A nanobody against the endonuclease VapC, mutant by mutant

The target was VapC from Methanomicrobia, a tRNA(fMet)-specific endonuclease, or possibly one domain of it. The binding site lay mostly on helices and mixed charged side chains with hydrophobic ones.

Target sequence: MKSYKPMVAVDTSAIVKWFKIEENRESALKLRSWTEEGEITLVISAILPSECARGLKKAGWENKEIYEALDLLDRITNLCAIDLIPVDRLVVKSAQALVVEQNLYSADAIHAATAILTGSDFFVSSDAHHTKKSLEEYMENKGVKVLKLSEIERIEEE

Starting nanobody: QVQLVESGGGLVQAGGSLTLSCVASGRIDSSYGMGWFRQAPGKEREFVAAISLSDGSTNYADSVKGRFTISRDDAKNTVYLQMNSLKPEETAVYYCAAARFATSPRLFQIYSYWGQGTQVTVSS

In silico complex, binder last:
């Protein structure tokens, strides 16, 4: 039996489903429940809340509604087992290599670099935003298992 | 790991009153917000009222202000919705919902736990 609490890094595509009604929202809510109950440590980049705000804006949410969601995210971040990781020079340098070698958008590379540099056990993205096999292999070589949101049951121990 | 069970729904004449109950069990505490939503056939789920279990602050949909009252029983992990002066258009399935670390949010997207719903029918 494992006494260790998994470190689960996520990108914005997974977390925005805490608020947006989209495919696999039920898995995102399970991840939220695990975070709120302290069953995992959630690892997020400091850019994630701003990306969530943009995602909700694009989804047509009114400003007041967006701020309500961001307030909740901030409360969960402050009160739960969540590591909010600043985008410092080390993260930037790691992300640069990923952009060049894996042909990633900068924000995607920042999320992946955050997962690697924190030594996260898992990196979770939405099924529609799941990365290509070469990035998955690279991250797994660094000790980070890459999962789609639909696959998060694999985080649980027997 | 919160389970929510609604009760108290039924048939009532327009202008009448009804009290809904929502019993919460599992790992629920004062860090939760709880709310009532309703959904009529073919319509989107609509906010009715919410209450914070930490400080008792409330929010109401404009359409129910002055007629509905949300309250809580501190000892029973139970939230009530007292509905007065009911209108036929308030016929719907009423759902209880909960969200940890929320106060009294209006958005159903904030809530992560939901009950099975209880039918309220208001006859004209």

All complexes were computer models, so structures and binding outcomes alike were predicted rather than measured. Numbering runs sequentially along each chain, not by an antibody scheme. Every mutation was in the binder and was made on the best design so far. Position 27 lies in CDR1, and all other mutated positions lie in CDR3.

The first mutant was S112L, at a serine that only grazed target L29 and R32. Carrying it, the binder was predicted to bind better than the starting design. The leucine rested against target L29 and S33, probably giving that helix a fuller nonpolar partner, although binder Y113 lost its hydrogen bond to target S33. S112L was kept.

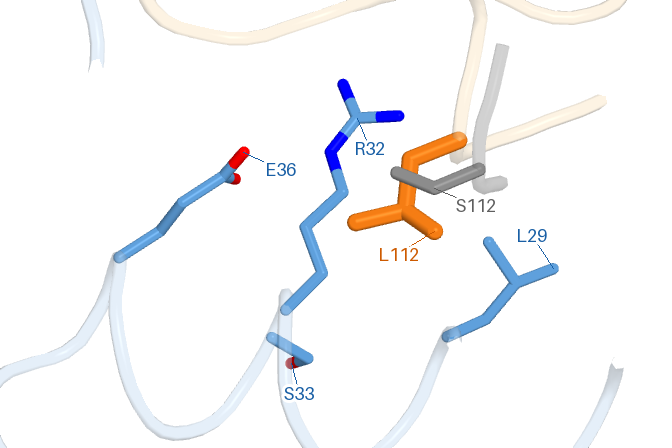
S112L near target L29, R32, S33 and E36, with the old side chain gray, the new one orange and target residues blue. Each close-up shows one of several predicted models, with close polar atoms joined by dashes; a bond that most other predictions lack is treated as absent in the text.

Next came R100H+F101Y+L112K. R100 had hydrogen-bonded to the backbone of target E36, F101 had lain against target E36, I76, L79 and C80, and L112 against target L29 and S33. Compared with the best design so far, this set produced far looser predicted binding. H100 lost the hydrogen bond, while Y101 kept most of the hydrophobic contacts. K112 bonded to target S33 and E36 but left L29. The new polar bonds apparently did not repay the losses, though no single mutation could be blamed.

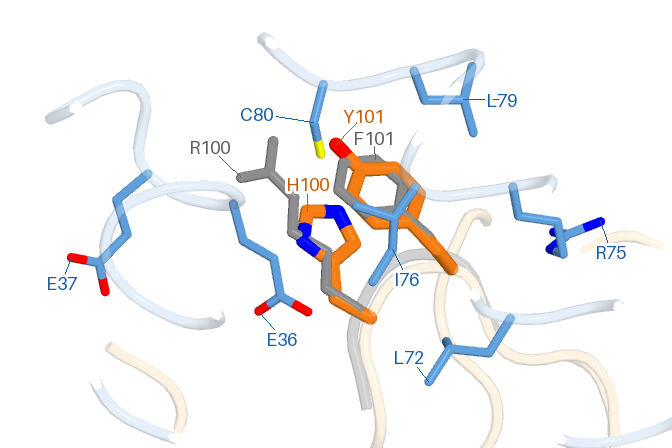
F101Y and R100H near target E36, I76, L79 and C80.

In A102Q+T103D+I110F, A102 had no stable partner, T103 brushed target R75, and I110 touched target F19 and L72, with a backbone hydrogen bond to R32. The change seemed to help predicted binding. Q102 still had no partner, but D103 formed a salt bridge with target R75, and F110 kept the isoleucine's contacts while reaching target W61, E68 and A69. Charge pairing and a better-filled aromatic patch were both plausible causes. All three mutations were carried forward.

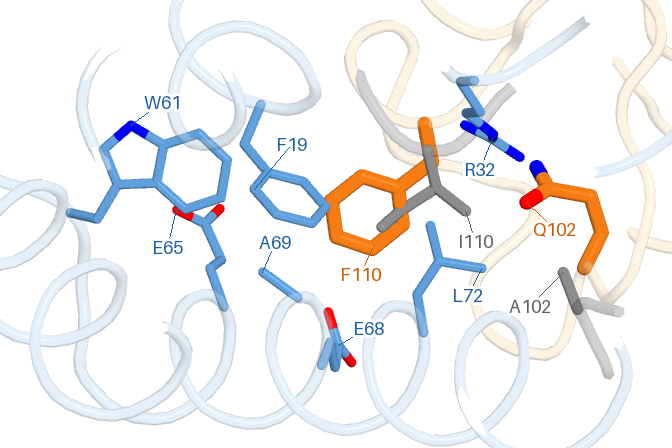
I110F and A102Q, with target F19, W61, A69 and L72.

F108Y added a hydroxyl to a ring that leaned on target I21. After this mutation, the predicted affinity was about the same. The tyrosine made the same contact, suggesting that the ring did the work. F108 stayed.

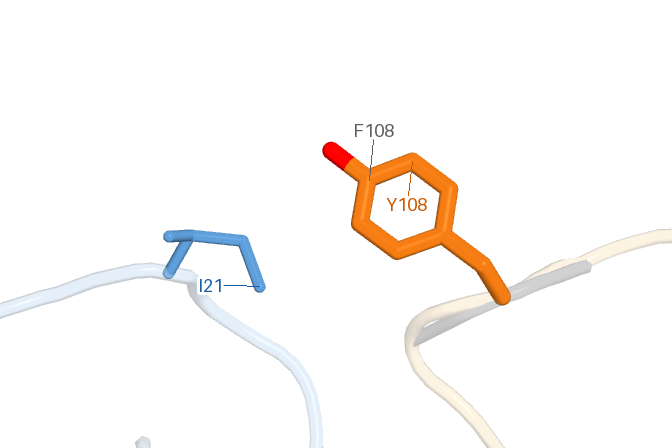
F108Y beside target I21.

R27K+A99D+S104N altered an arginine salt-bridged to target E39, an alanine just reaching target R32, and a serine against target E68. The prediction came out worse than for the best design so far. Yet K27 formed a salt bridge with target E37, D99 formed one with target R32, and N104 hydrogen-bonded to target E68. These contacts did not explain the decline, a reminder that more polar bonds need not mean a better design.

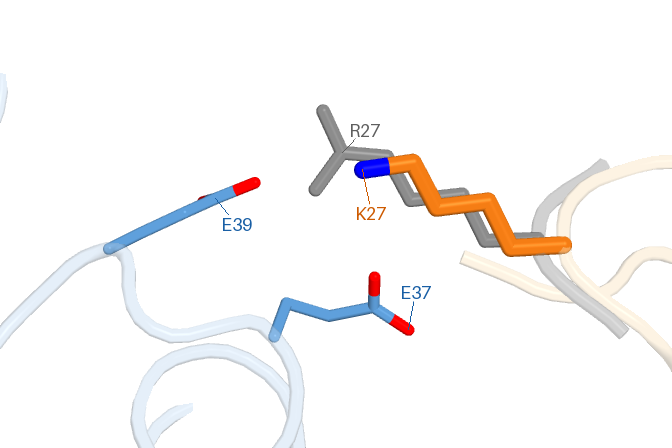
R27K near target E37 and E39.

F101M+L107I+F110Y changed F101, which covered target R75, I76, L79 and C80; L107, which touched target E65; and F110, which sat in the patch around target F19 and W61. Once these were introduced, the nanobody became a far weaker binder in prediction. It could not be placed reliably on the target, so no new contacts could be read. Disturbing both phenylalanines at once may have removed too much of the hydrophobic fit.

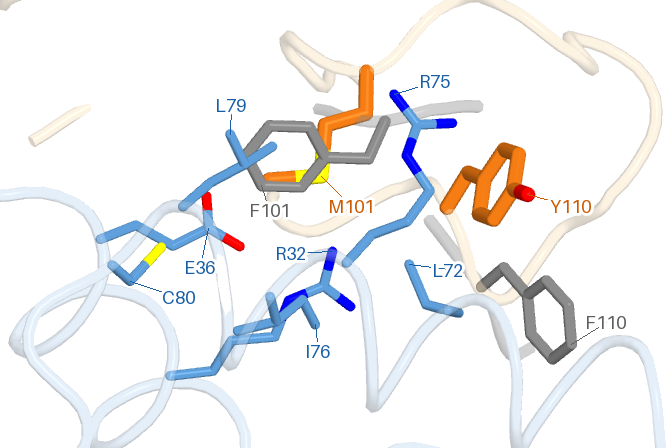
F110Y and F101M, with target R32, L72, I76, L79 and C80.

Y111D replaced a tyrosine that made only glancing contact with target R25. Carrying it, the binder was predicted to bind far worse, and its position on the target became uncertain. So light a contact could hardly account for this. The tyrosine may have supported the shape of CDR3, or the new charge may have been poorly tolerated.

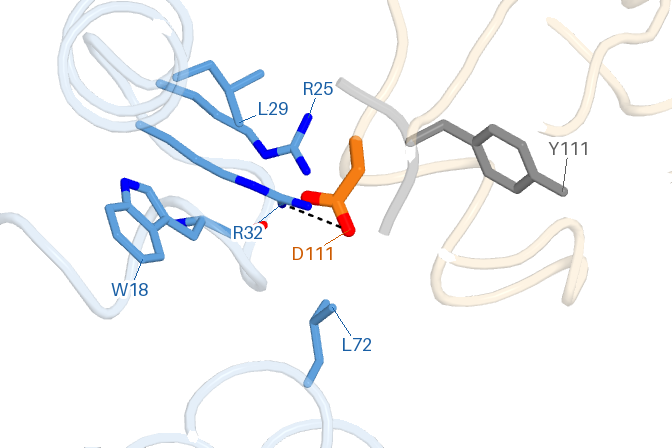
Y111D near target W18, R25, L29 and R32.

Q102A+F110I+Y111F restored two starting residues and removed the hydroxyl of Y111. Q102 had no steady partner, F110 filled its aromatic patch, and Y111 skimmed target R25. The combination produced far looser predicted binding. I110 held only target L72, and neither A102 nor F111 made a lasting contact. This fitted a need for the large ring at 110, but Y111F could also have contributed.

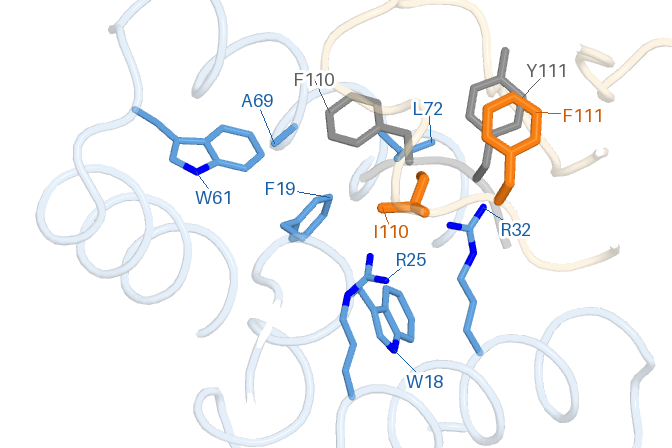
F110I and Y111F, with target F19, R25, W61 and L72.

In A99V+Y111F+Y113N, A99 and Y111 had only light contact with target R32 and R25, respectively, while Y113 hydrogen-bonded to target S33 and E37. The change seemed to hurt predicted binding greatly. No trustworthy binding arrangement emerged, leaving the cause open, although Y111 had again been replaced.

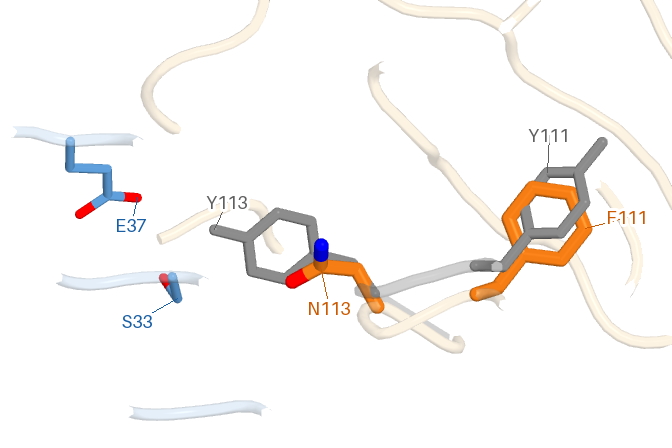
Y113N and Y111F laid onto the earlier design's pose, with target S33 and E37.

D103T+S104T+Q109E involved the salt bridge from D103 to target R75, the contact of S104 with target E68, and Q109, which lay against target I21 and W61 and bonded through its backbone to R25. Afterward, the predicted affinity was far lower, and the model settled on no dependable complex. Threonine could not supply the salt bridge, and a charge beside hydrophobic residues may have added to the cost.

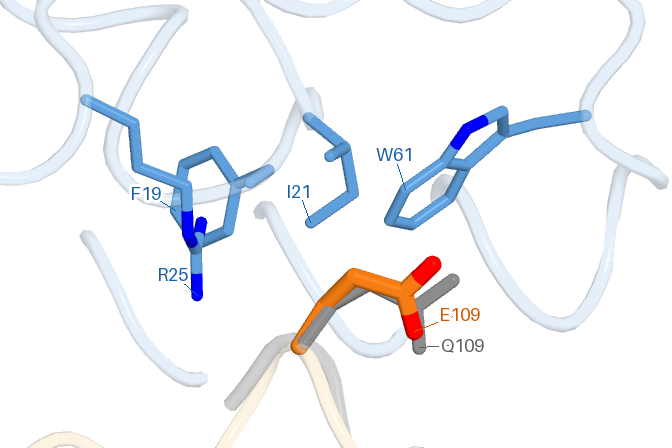
Q109E laid onto the earlier design's pose, with target F19, I21, R25 and W61.

D103F+L107H+Q109E revisited D103 and Q109, with those same partners, along with L107 beside target E65. Against the best design so far, the prediction was far worse. F103 lay along target D71, L72 and R75, H107 kept target E65 and hydrogen-bonded to E68, and E109 retained the glutamine's contacts. As in the previous mutant, the lost salt bridge and the charge at 109 were suspects that could not be separated.

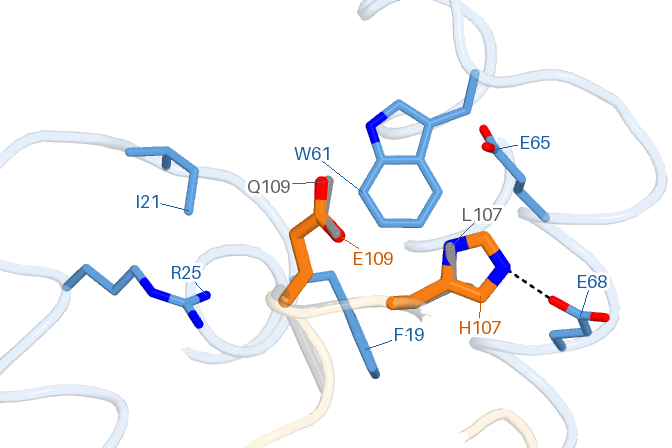
Q109E and L107H near target I21, R25, W61, E65 and E68.

Y113D replaced the tyrosine that hydrogen-bonded to target S33 and E37. Once it was introduced, the nanobody was predicted to be neither a tighter nor a weaker binder. D113 had no steady partner, while binder R100 gained a salt bridge with target E36. The tyrosine's bonds were apparently dispensable, or offset by such shifts. Y113 stayed.

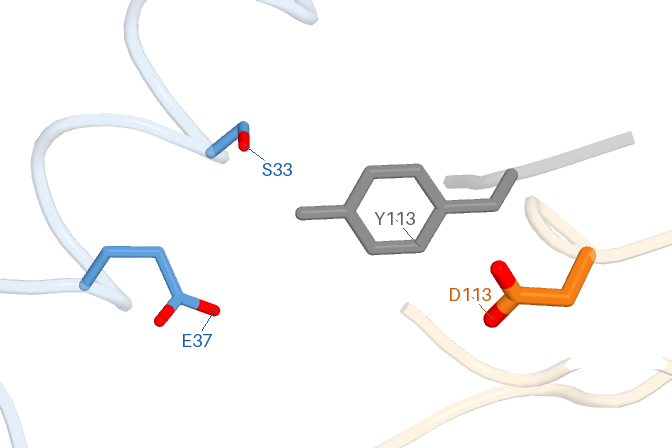
Y113D near target S33 and E37.

Q109W+Y111M+L112Y changed the residues facing target I21 and W61 (Q109), R25 (Y111), and L29, R32 and S33 (L112). Carrying these, the binder was predicted to bind far worse. The model gave no reliable placement. Two bulkier side chains may have crowded the interface, but the loss of Y111 might have been enough.

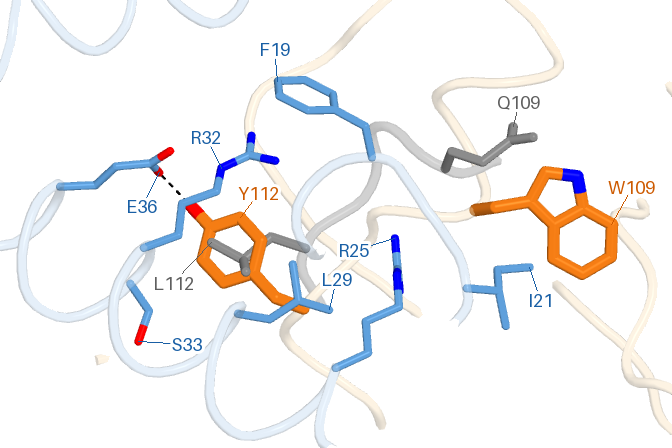
L112Y and Q109W near target I21, R25, L29, R32 and S33.

A99H enlarged the alanine that just reached target R32. Compared with the best design so far, it produced looser predicted binding. The histidine found no stable partner, binder D103 lost its salt bridge to target R75, and binder F110 lost target L72. Extra bulk here probably shifted the loop, which would also fit the declines in mutants containing A99D or A99V.

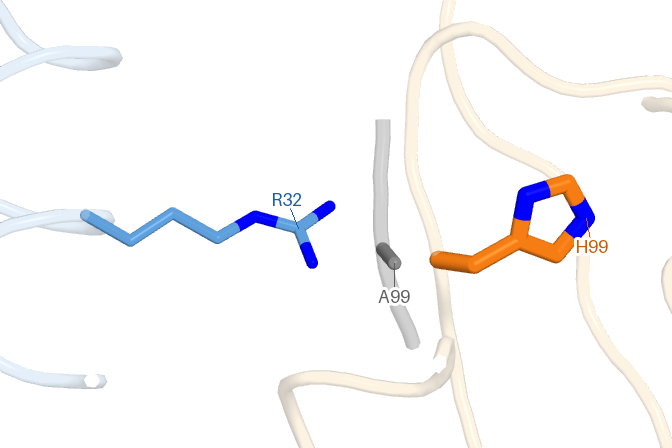
A99H beside target R32.

R27T shortened the CDR1 arginine that formed a salt bridge with target E39. The change seemed to help predicted binding. The threonine instead rested against target E37 and hydrogen-bonded to it. A short polar side chain may have fitted this spot at less cost in flexibility than a long charged one. R27T was kept.

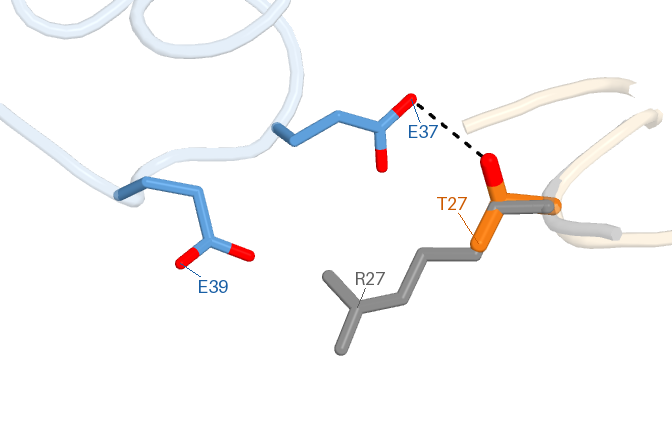
R27T near target E37 and E39.

L107G removed the side chain that lay against target E65. After it, the predicted affinity was far lower. Glycine made no steady contact, binder D103 lost its salt bridge, and binder F101 and F110 both lost target L72. Such distant effects suggested that the leucine helped hold CDR3 in shape.

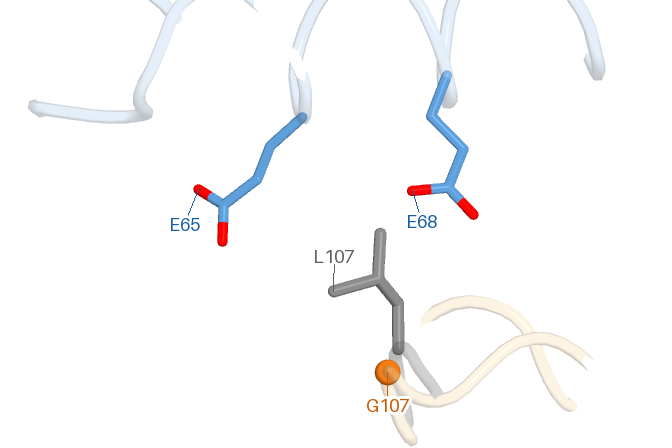
L107G near target E65 and E68.

The best design overall carried R27T+A102Q+T103D+I110F+S112L. It was predicted to bind far better than the starting nanobody, and its interface was modelled with confidence.

Final sequence: QVQLVESGGGLVQAGGSLTLSCVASGTIDSSYGMGWFRQAPGKEREFVAAISLSDGSTNYADSVKGRFTISRDDAKNTVYLQMNSLKPEETAVYYCAAARFQDSPRLFQFYLYWGQGTQVTVSS

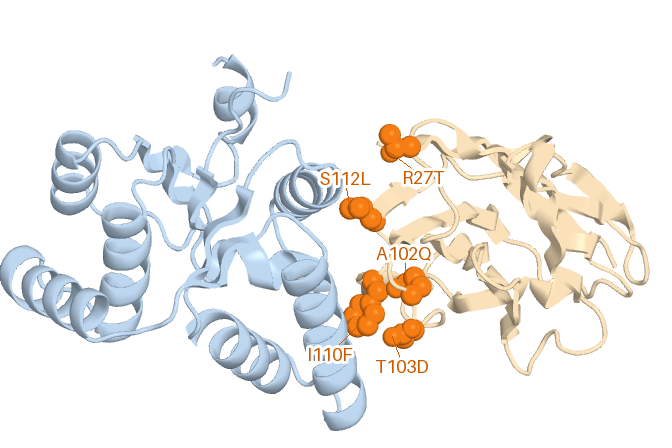
The final complex, with the target pale blue, the binder pale orange and side chains that differ from the start as orange spheres.

The predictions favored a CDR3 that covered the target's hydrophobic patches: F101 on target L72, I76, L79 and C80, F110 among target F19, W61, A69 and L72, and L112 on target L29. Around these they favored an acidic D103 facing target R75, a neutral Q109 by target I21 and W61, and a short polar T27 at target E37. R100 also held target E36. The evidence for 100, 101, 103, 109 and 110 came only from combined mutations, whereas 27 and 112 were tested alone.

Tyrosine was tolerated at 108 and aspartate at 113. The predictions argued against enlarging A99, cutting L107 down to glycine or replacing Y111, even though those residues touched little of the target, and against counting on extra salt bridges to make up for lost hydrophobic fit.